Engineer: The target is the phage head closure protein from Streptococcus.

Target sequence: MAKIILPAEFNQLVEFGTIESVEDENTGINYAEFKSLFTLHAKTVRRSLYQTYQAEQAGLSDTKNIVIRHNAKVIDTLKCKMAGSVYDIVMVDSDDGFGFNRYDSLTLRKNKKIGA

Starting binder sequence: SNYTEEERELIQFVKFYVYDQYGYTVNPKDKELMSLILQFVEYAMQGKSERELQKVMDKIAVVVKRRLAQ

Co-folded model of the target and the binder:
Amino acid sequence: MAKIILPAEFNQLVEFGTIESVEDENTGINYAEFKSLFTLHAKTVRRSLYQTYQAEQAGLSDTKNIVIRHNAKVIDTLKCKMAGSVYDIVMVDSDDGFGFNRYDSLTLRKNKKIGA
Amino acid sequence: SNYTEEERELIQFVKFYVYDQYGYTVNPKDKELMSLILQFVEYAMQGKSERELQKVMDKIAVVVKRRLAQ
Repeated sequence: MAKIILPAEFNQLVEFGTIESVEDENTGINYAEFKSLFTLHAKTVRRSLYQTYQAEQAGLSDTKNIVIRHNAKVIDTLKCKMAGSVYDIVMVDSDDGFGFNRYDSLTLRKNKKIGA
Repeated sequence: SNYTEEERELIQFVKFYVYDQYGYTVNPKDKELMSLILQFVEYAMQGKSERELQKVMDKIAVVVKRRLAQ
């Protein structure tokens, strides 16, 4: 019997894209800019106490997890933008589901270097 | 429309899936597409297998891809 994850849990829009070097016309100085390629619905994930300790041991205490429906375009060389902040994708972990019932878990670290 | 809470949630599941996979927003006036979505909902509520549900989703994908090609 199929188990469907309800859409109310996937209420966070997340943009996926790349960082491009752009030259400021006024100064000639290059800066990094996020360029959005596509958007997906994501579920934000709260870590349990045990998962928090595991993340700390792995040097990932400054990361968070989200879940998306499996999408082959999402690879760890992309960046994502969520709620006004840009994140590096540290890890993509695809489950062994099938078709519409396959999900990817992303581990995200806030990128502090994007901006003017 | 007069859908139950469970029916609404399943319809929304398909709409989110179609949007995420194909970038397509389901038109509620598209009778062909809505008929397939409601078939998916009916099968899910009947406890049909994942493979049976996937076959309906594959039919939905065919229609969506046709809409995107227009």

Analyst: All structures and binding outcomes here are computational predictions, and none has been measured.

Engineer: Does D20→Y, in the binder's first helix, improve the fit to the target?

Analyst: No, predicted binding is far worse. D20 packs against target L40 and H41, hydrogen-bonds to H41 and N71, and forms a salt bridge with R69. With tyrosine, no reliable binding arrangement emerges. A bulky, neutral ring probably cannot replace the carboxylate in that polar network.

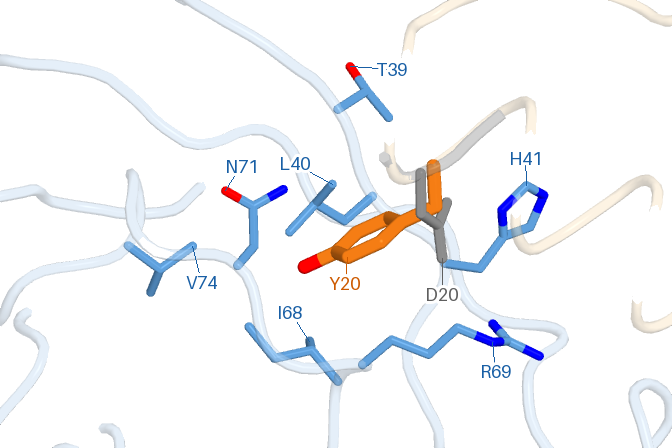
D20→Y overlaid on the earlier pose near target L40, H41, R69 and N71, with the old side chain gray, the new one orange and target residues blue. Here and below, any dashes link polar atoms that lie close in one sampled model; the text follows the consensus of the predictions, so the two can differ.

Engineer: True or false: F40→L, in helix 2, boosts affinity.

Analyst: False; predicted affinity falls sharply. F40 rests against target I4 and F100, while the leucine design has no dependable pose. Leucine is also hydrophobic, so the ring's size or flat shape may be what matters.

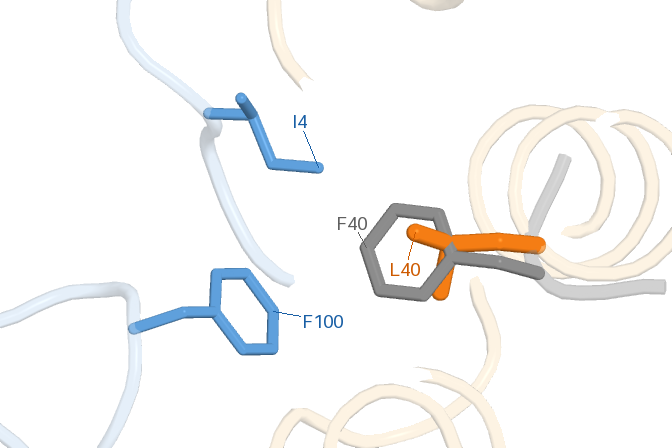
F40→L beside target I4 and F100.

Engineer: What is the expected effect of K48→R, in a binder loop?

Analyst: Essentially none. Both side chains are positive and only graze target M1 and A2. The starting design remains the incumbent.

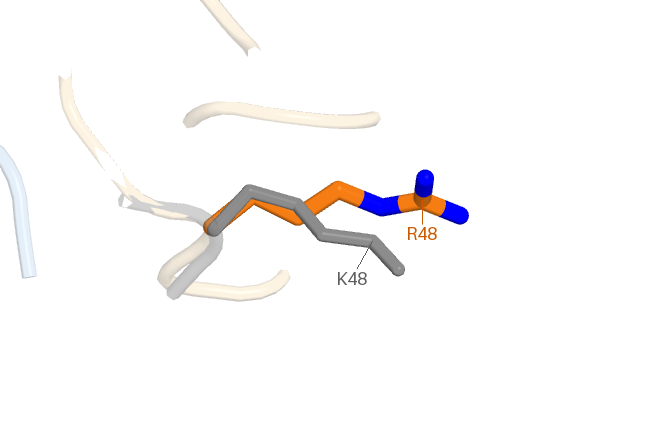
K48→R, with no target residue near enough to draw.

Engineer: Does F13→G, in helix 1, improve complementarity?

Analyst: No, predicted binding is about unchanged. F13 packs against target I4, P7 and F100, whereas glycine makes only glancing contacts. Binder Q12 and F16 shift from target P7 to A8, which might compensate, but the contacts don't really explain why losing a whole ring costs so little.

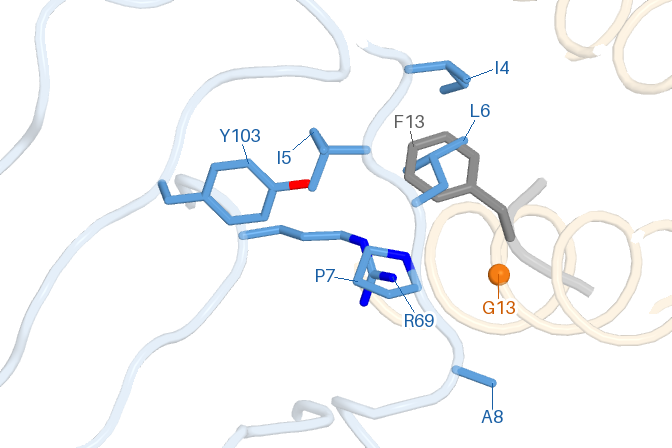
F13→G near target I4, L6, P7, A8 and R69.

Engineer: True or false: Y17→D, also in helix 1, raises affinity.

Analyst: False; computed affinity stays about level. Tyrosine touches target R69 and F100. Aspartate keeps only R69 and forms no salt bridge, despite its charge. New packing elsewhere may offset the loss.

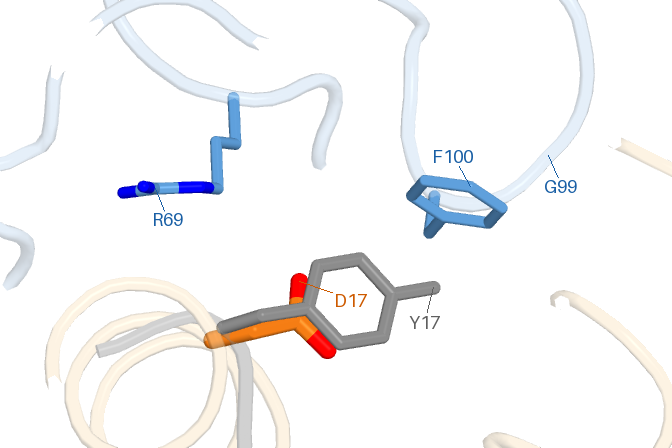
Y17→D beside target R69 and F100.

Engineer: What should I expect from F16→E, on the same helix?

Analyst: Stronger predicted binding. Phenylalanine lies against target P7 and H41. Glutamate gives up P7, keeps H41 and adds a salt bridge to R69. That arginine already pairs with binder D20, and a second acid appears to suit it. This design becomes the incumbent.

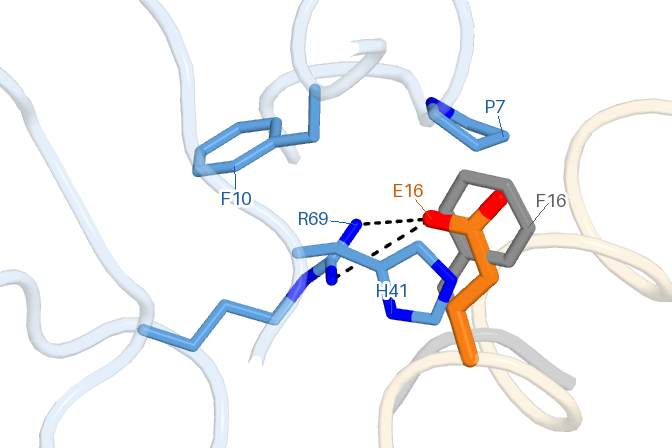
F16→E among target P7, F10, H41 and R69.

Engineer: Does F13→H improve the interface?

Analyst: No, modelled binding worsens. Histidine retains target I4 and P7 and gains a hydrogen bond to R69, but loses F100. Since glycine was tolerated, that loss alone is a poor explanation. Placing a polar ring among hydrophobic neighbours may be the real cost.

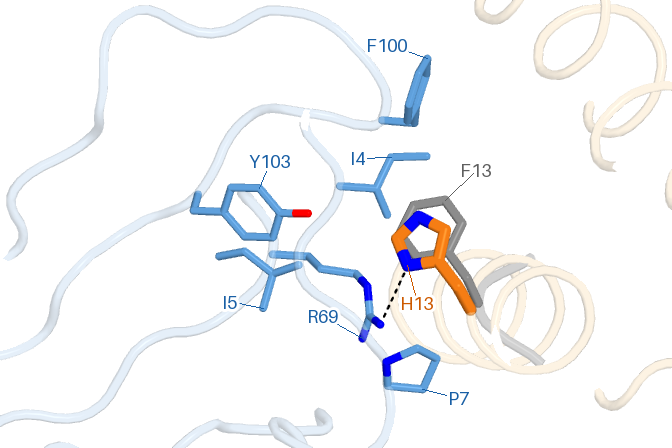
F13→H near target I4, P7, R69 and F100.

Engineer: True or false: E50→D, in helix 3, boosts affinity.

Analyst: True, predicted affinity rises. Both acids hydrogen-bond to target N101, but the shorter one packs on F100 instead of A2. It may hold that bond more snugly, outweighing the contact binder F40 loses with target I4. D50 joins E16 in the incumbent.

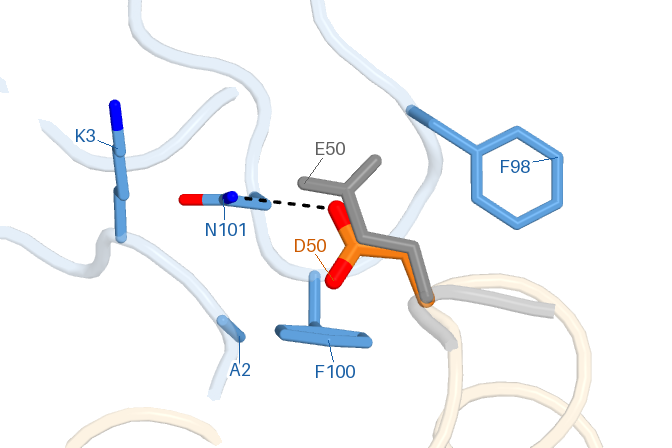
E50→D near target A2, F100 and N101.

Engineer: What is expected from E9→L in helix 1 together with F40→W?

Analyst: Little effect on predicted binding. Position 9 loses its packing on target L6 and just brushes P7, while tryptophan keeps the contact with F100. A larger aromatic seems acceptable at 40, though the two changes could mask each other. Neither is kept.

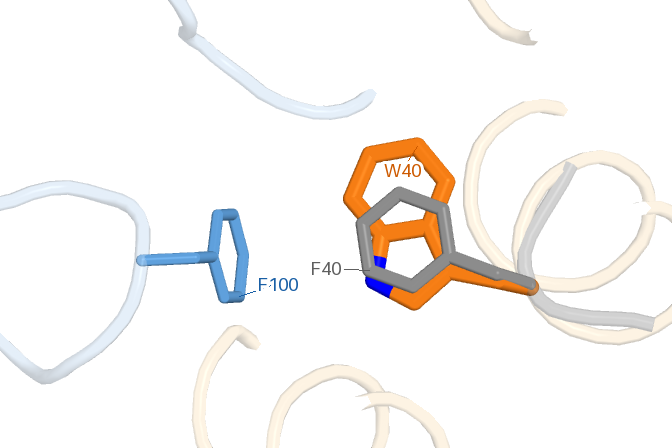
F40→W beside target F100.

Engineer: Does D20→S improve the fit?

Analyst: No, predicted binding is much worse. The backbone bond to target N71 survives, but serine loses the hydrogen bonds to H41 and the salt bridge to R69. Binder E16 loses its own bridge too. With both a small and a large neutral replacement faring badly, the carboxylate looks central.

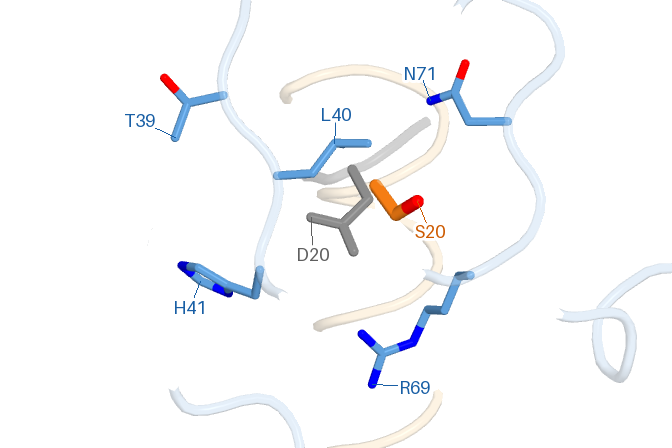
D20→S near target L40, H41, R69 and N71.

Engineer: True or false: Q12→V in helix 1 with Q39→E in helix 2 raises affinity.

Analyst: True, computed affinity goes up. Valine packs on target P7 as glutamine did, and its nonpolar surface may suit proline better. Position 39 has no lasting target contact either way, while binder L10 gains one with target M1. Credit cannot be divided between the changes, and both enter the incumbent.

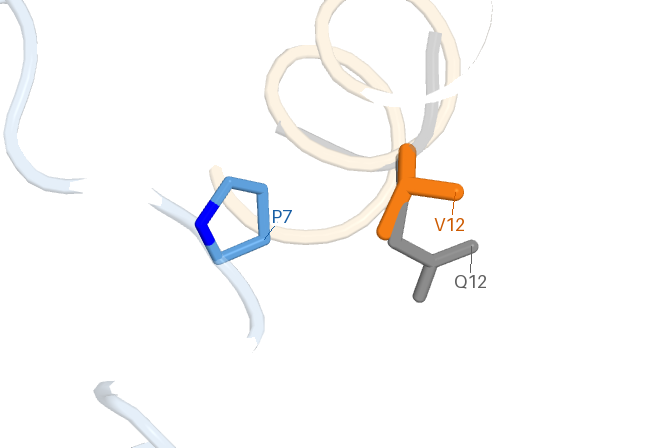
Q12→V beside target P7.

Engineer: What is the expected effect of L53→T, in helix 3?

Analyst: Next to none. Leucine touches target A2 and F100, and the smaller threonine keeps only F100. The A2 contact seems dispensable, but with no gain, L53 stays.

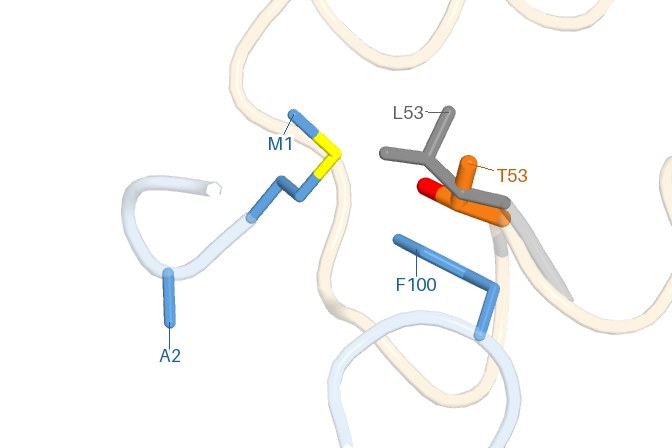
L53→T near target M1, A2 and F100.

Engineer: Do F13→Y and E16→D together improve complementarity?

Analyst: No, modelled binding worsens greatly. Tyrosine keeps phenylalanine's contacts, adds target I5, and hydrogen-bonds to Y103 and the F100 backbone. Aspartate still touches target H41 but loses the R69 salt bridge, probably for lack of reach. Either change could be responsible, and the extra bonds do not rescue the pair.

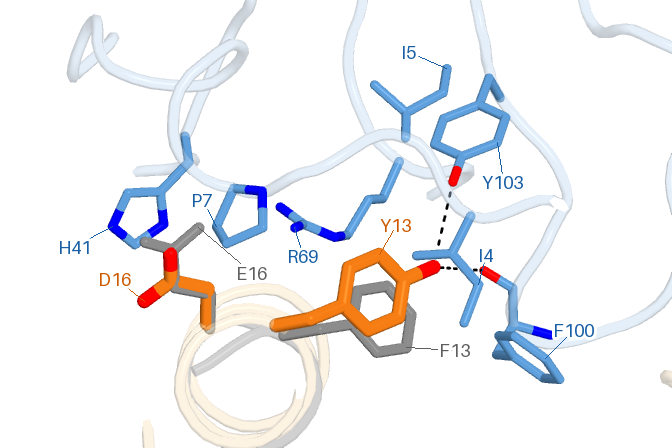
F13→Y and E16→D near target I4, P7, H41, R69, F100 and Y103.

Engineer: True or false: F40→Y boosts affinity.

Analyst: False; predicted affinity drops. The ring still meets target F100, but binder E6 and L10 lose target M1, and binder Y17 loses R69. The added hydroxyl may sit poorly here and nudge helix 1, so being aromatic is apparently not enough.

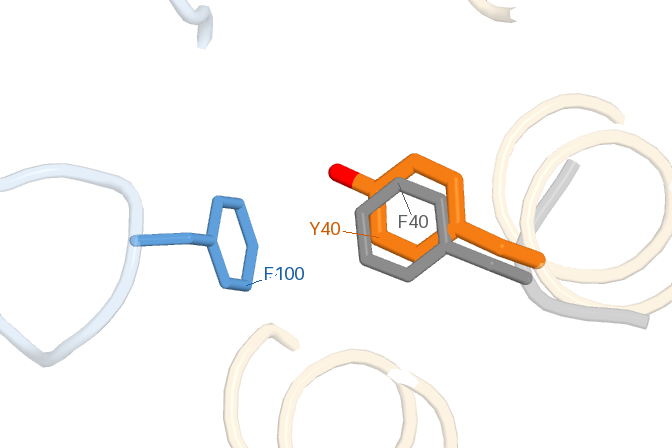
F40→Y beside target F100.

Engineer: What should I expect from E16→W with R51→I, in helix 3?

Analyst: Much weaker predicted binding. Tryptophan spreads over target P7, F10, N11 and H41, yet the R69 salt bridges from both position 16 and binder D20 vanish. Isoleucine touches target F98 as arginine did. The lost charge pairing is the likelier cause, though R51→I may contribute.

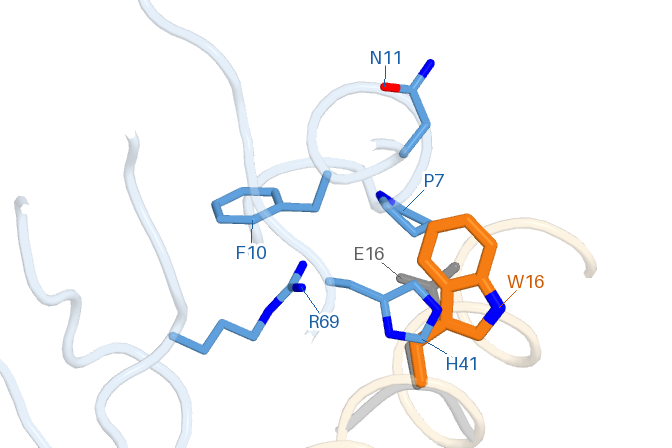
E16→W among target P7, F10, N11, H41 and R69.

Engineer: Does Y19→W in helix 1, combined with D50→E, improve the fit?

Analyst: No, computed binding worsens. Tryptophan keeps target H41 and adds a hydrogen bond to the T39 backbone. Glutamate keeps its bond to target N101 and touches more residues, including A2 and F98, but binder E6 and L10 lose target M1. The earlier gain with aspartate casts suspicion on D50→E.

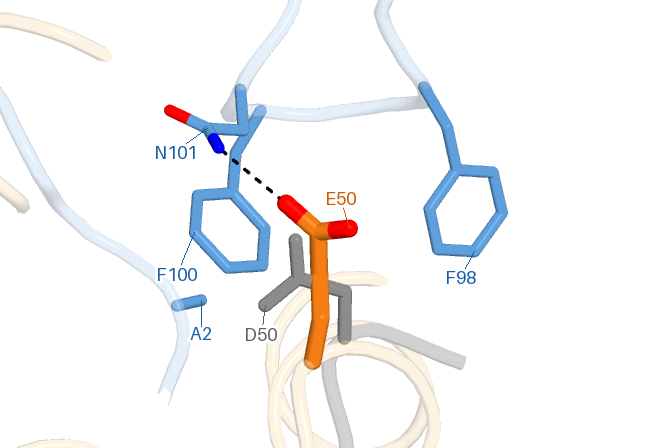
D50→E near target A2, F98, F100 and N101.

Engineer: True or false: E9→L with the loop change G47→A raises affinity.

Analyst: False; modelled affinity declines. Leucine again loosens the packing on target L6, and binder Y17 loses target R69. Position 47 only skims target M1 in either form. Alanine might strain a loop that favors glycine, but neither change is isolated.

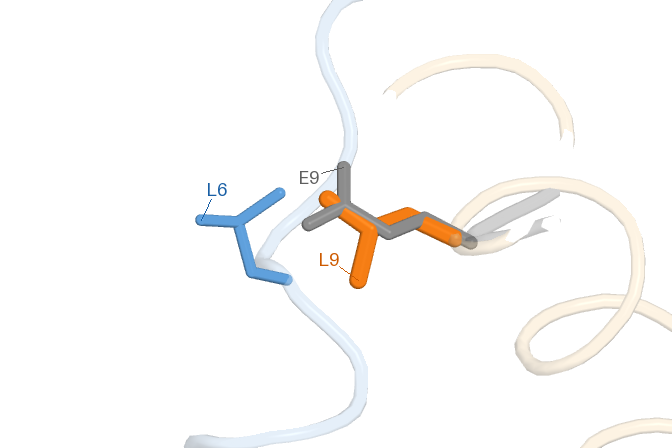
E9→L beside target L6.

Engineer: What is the expected effect of Y19→W alone?

Analyst: No clear effect. It again packs on target H41 and bonds to the T39 backbone, without a predicted benefit, so Y19 stays. This points to D50→E as the liability when the two were paired.

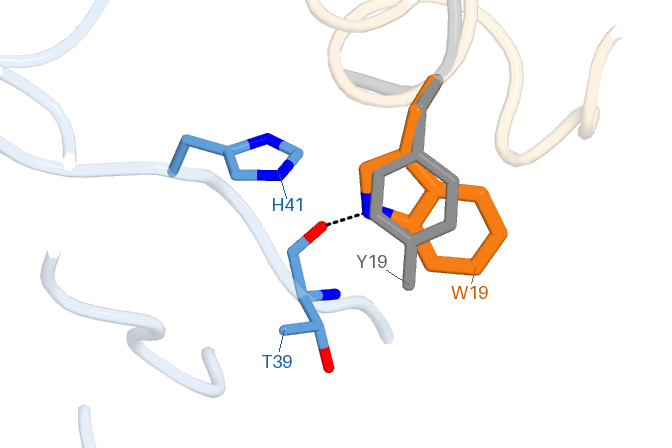
Y19→W beside target T39 and H41.

Engineer: Does M45→K, in helix 2, improve the interface?

Analyst: No, predicted binding is about the same. Neither side chain touches the target consistently. Binder E6 and L10 lose target M1 at no evident cost, so those contacts alone probably don't explain the earlier gains and losses.

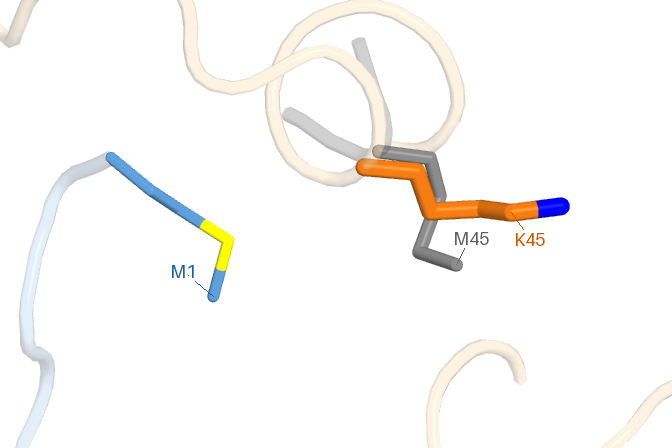
M45→K near target M1.

Engineer: Which design is best overall?

Analyst: The incumbent carrying Q12→V, F16→E, Q39→E and E50→D. It has a confidently modelled interface and is predicted to bind far better than the start.

Final sequence: SNYTEEERELIVFVKEYVYDQYGYTVNPKDKELMSLILEFVEYAMQGKSDRELQKVMDKIAVVVKRRLAQ

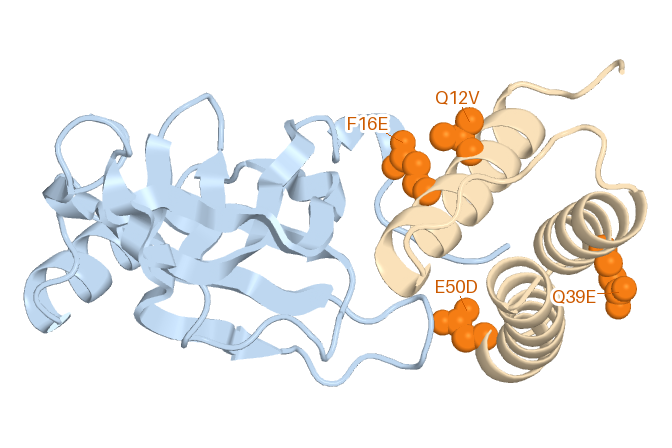
The final complex, with the target pale blue, the binder pale orange and the changed side chains as orange spheres.

Engineer: What does this target want from a binder?

Analyst: The predictions favor two acids facing target H41 and R69: aspartate at binder position 20, and glutamate at 16, long enough to reach the arginine. Around target F100 they favor hydrophobic packing, particularly from binder F40, with F13, Y17, L53, Q54 and M57 also in contact. They prefer the short D50 beside target N101, and V12 against target P7, although valine's benefit is seen only together with E39.

They argue against neutral replacements at binder position 20, leucine or tyrosine at 40, histidine at 13 and, less certainly, aspartate or tryptophan at 16. Positions 17, 19, 45, 48 and 53 tolerate the changes tried. Extra contacts or hydrogen bonds do not reliably improve predicted binding, so preserving both salt bridges to target R69 comes first.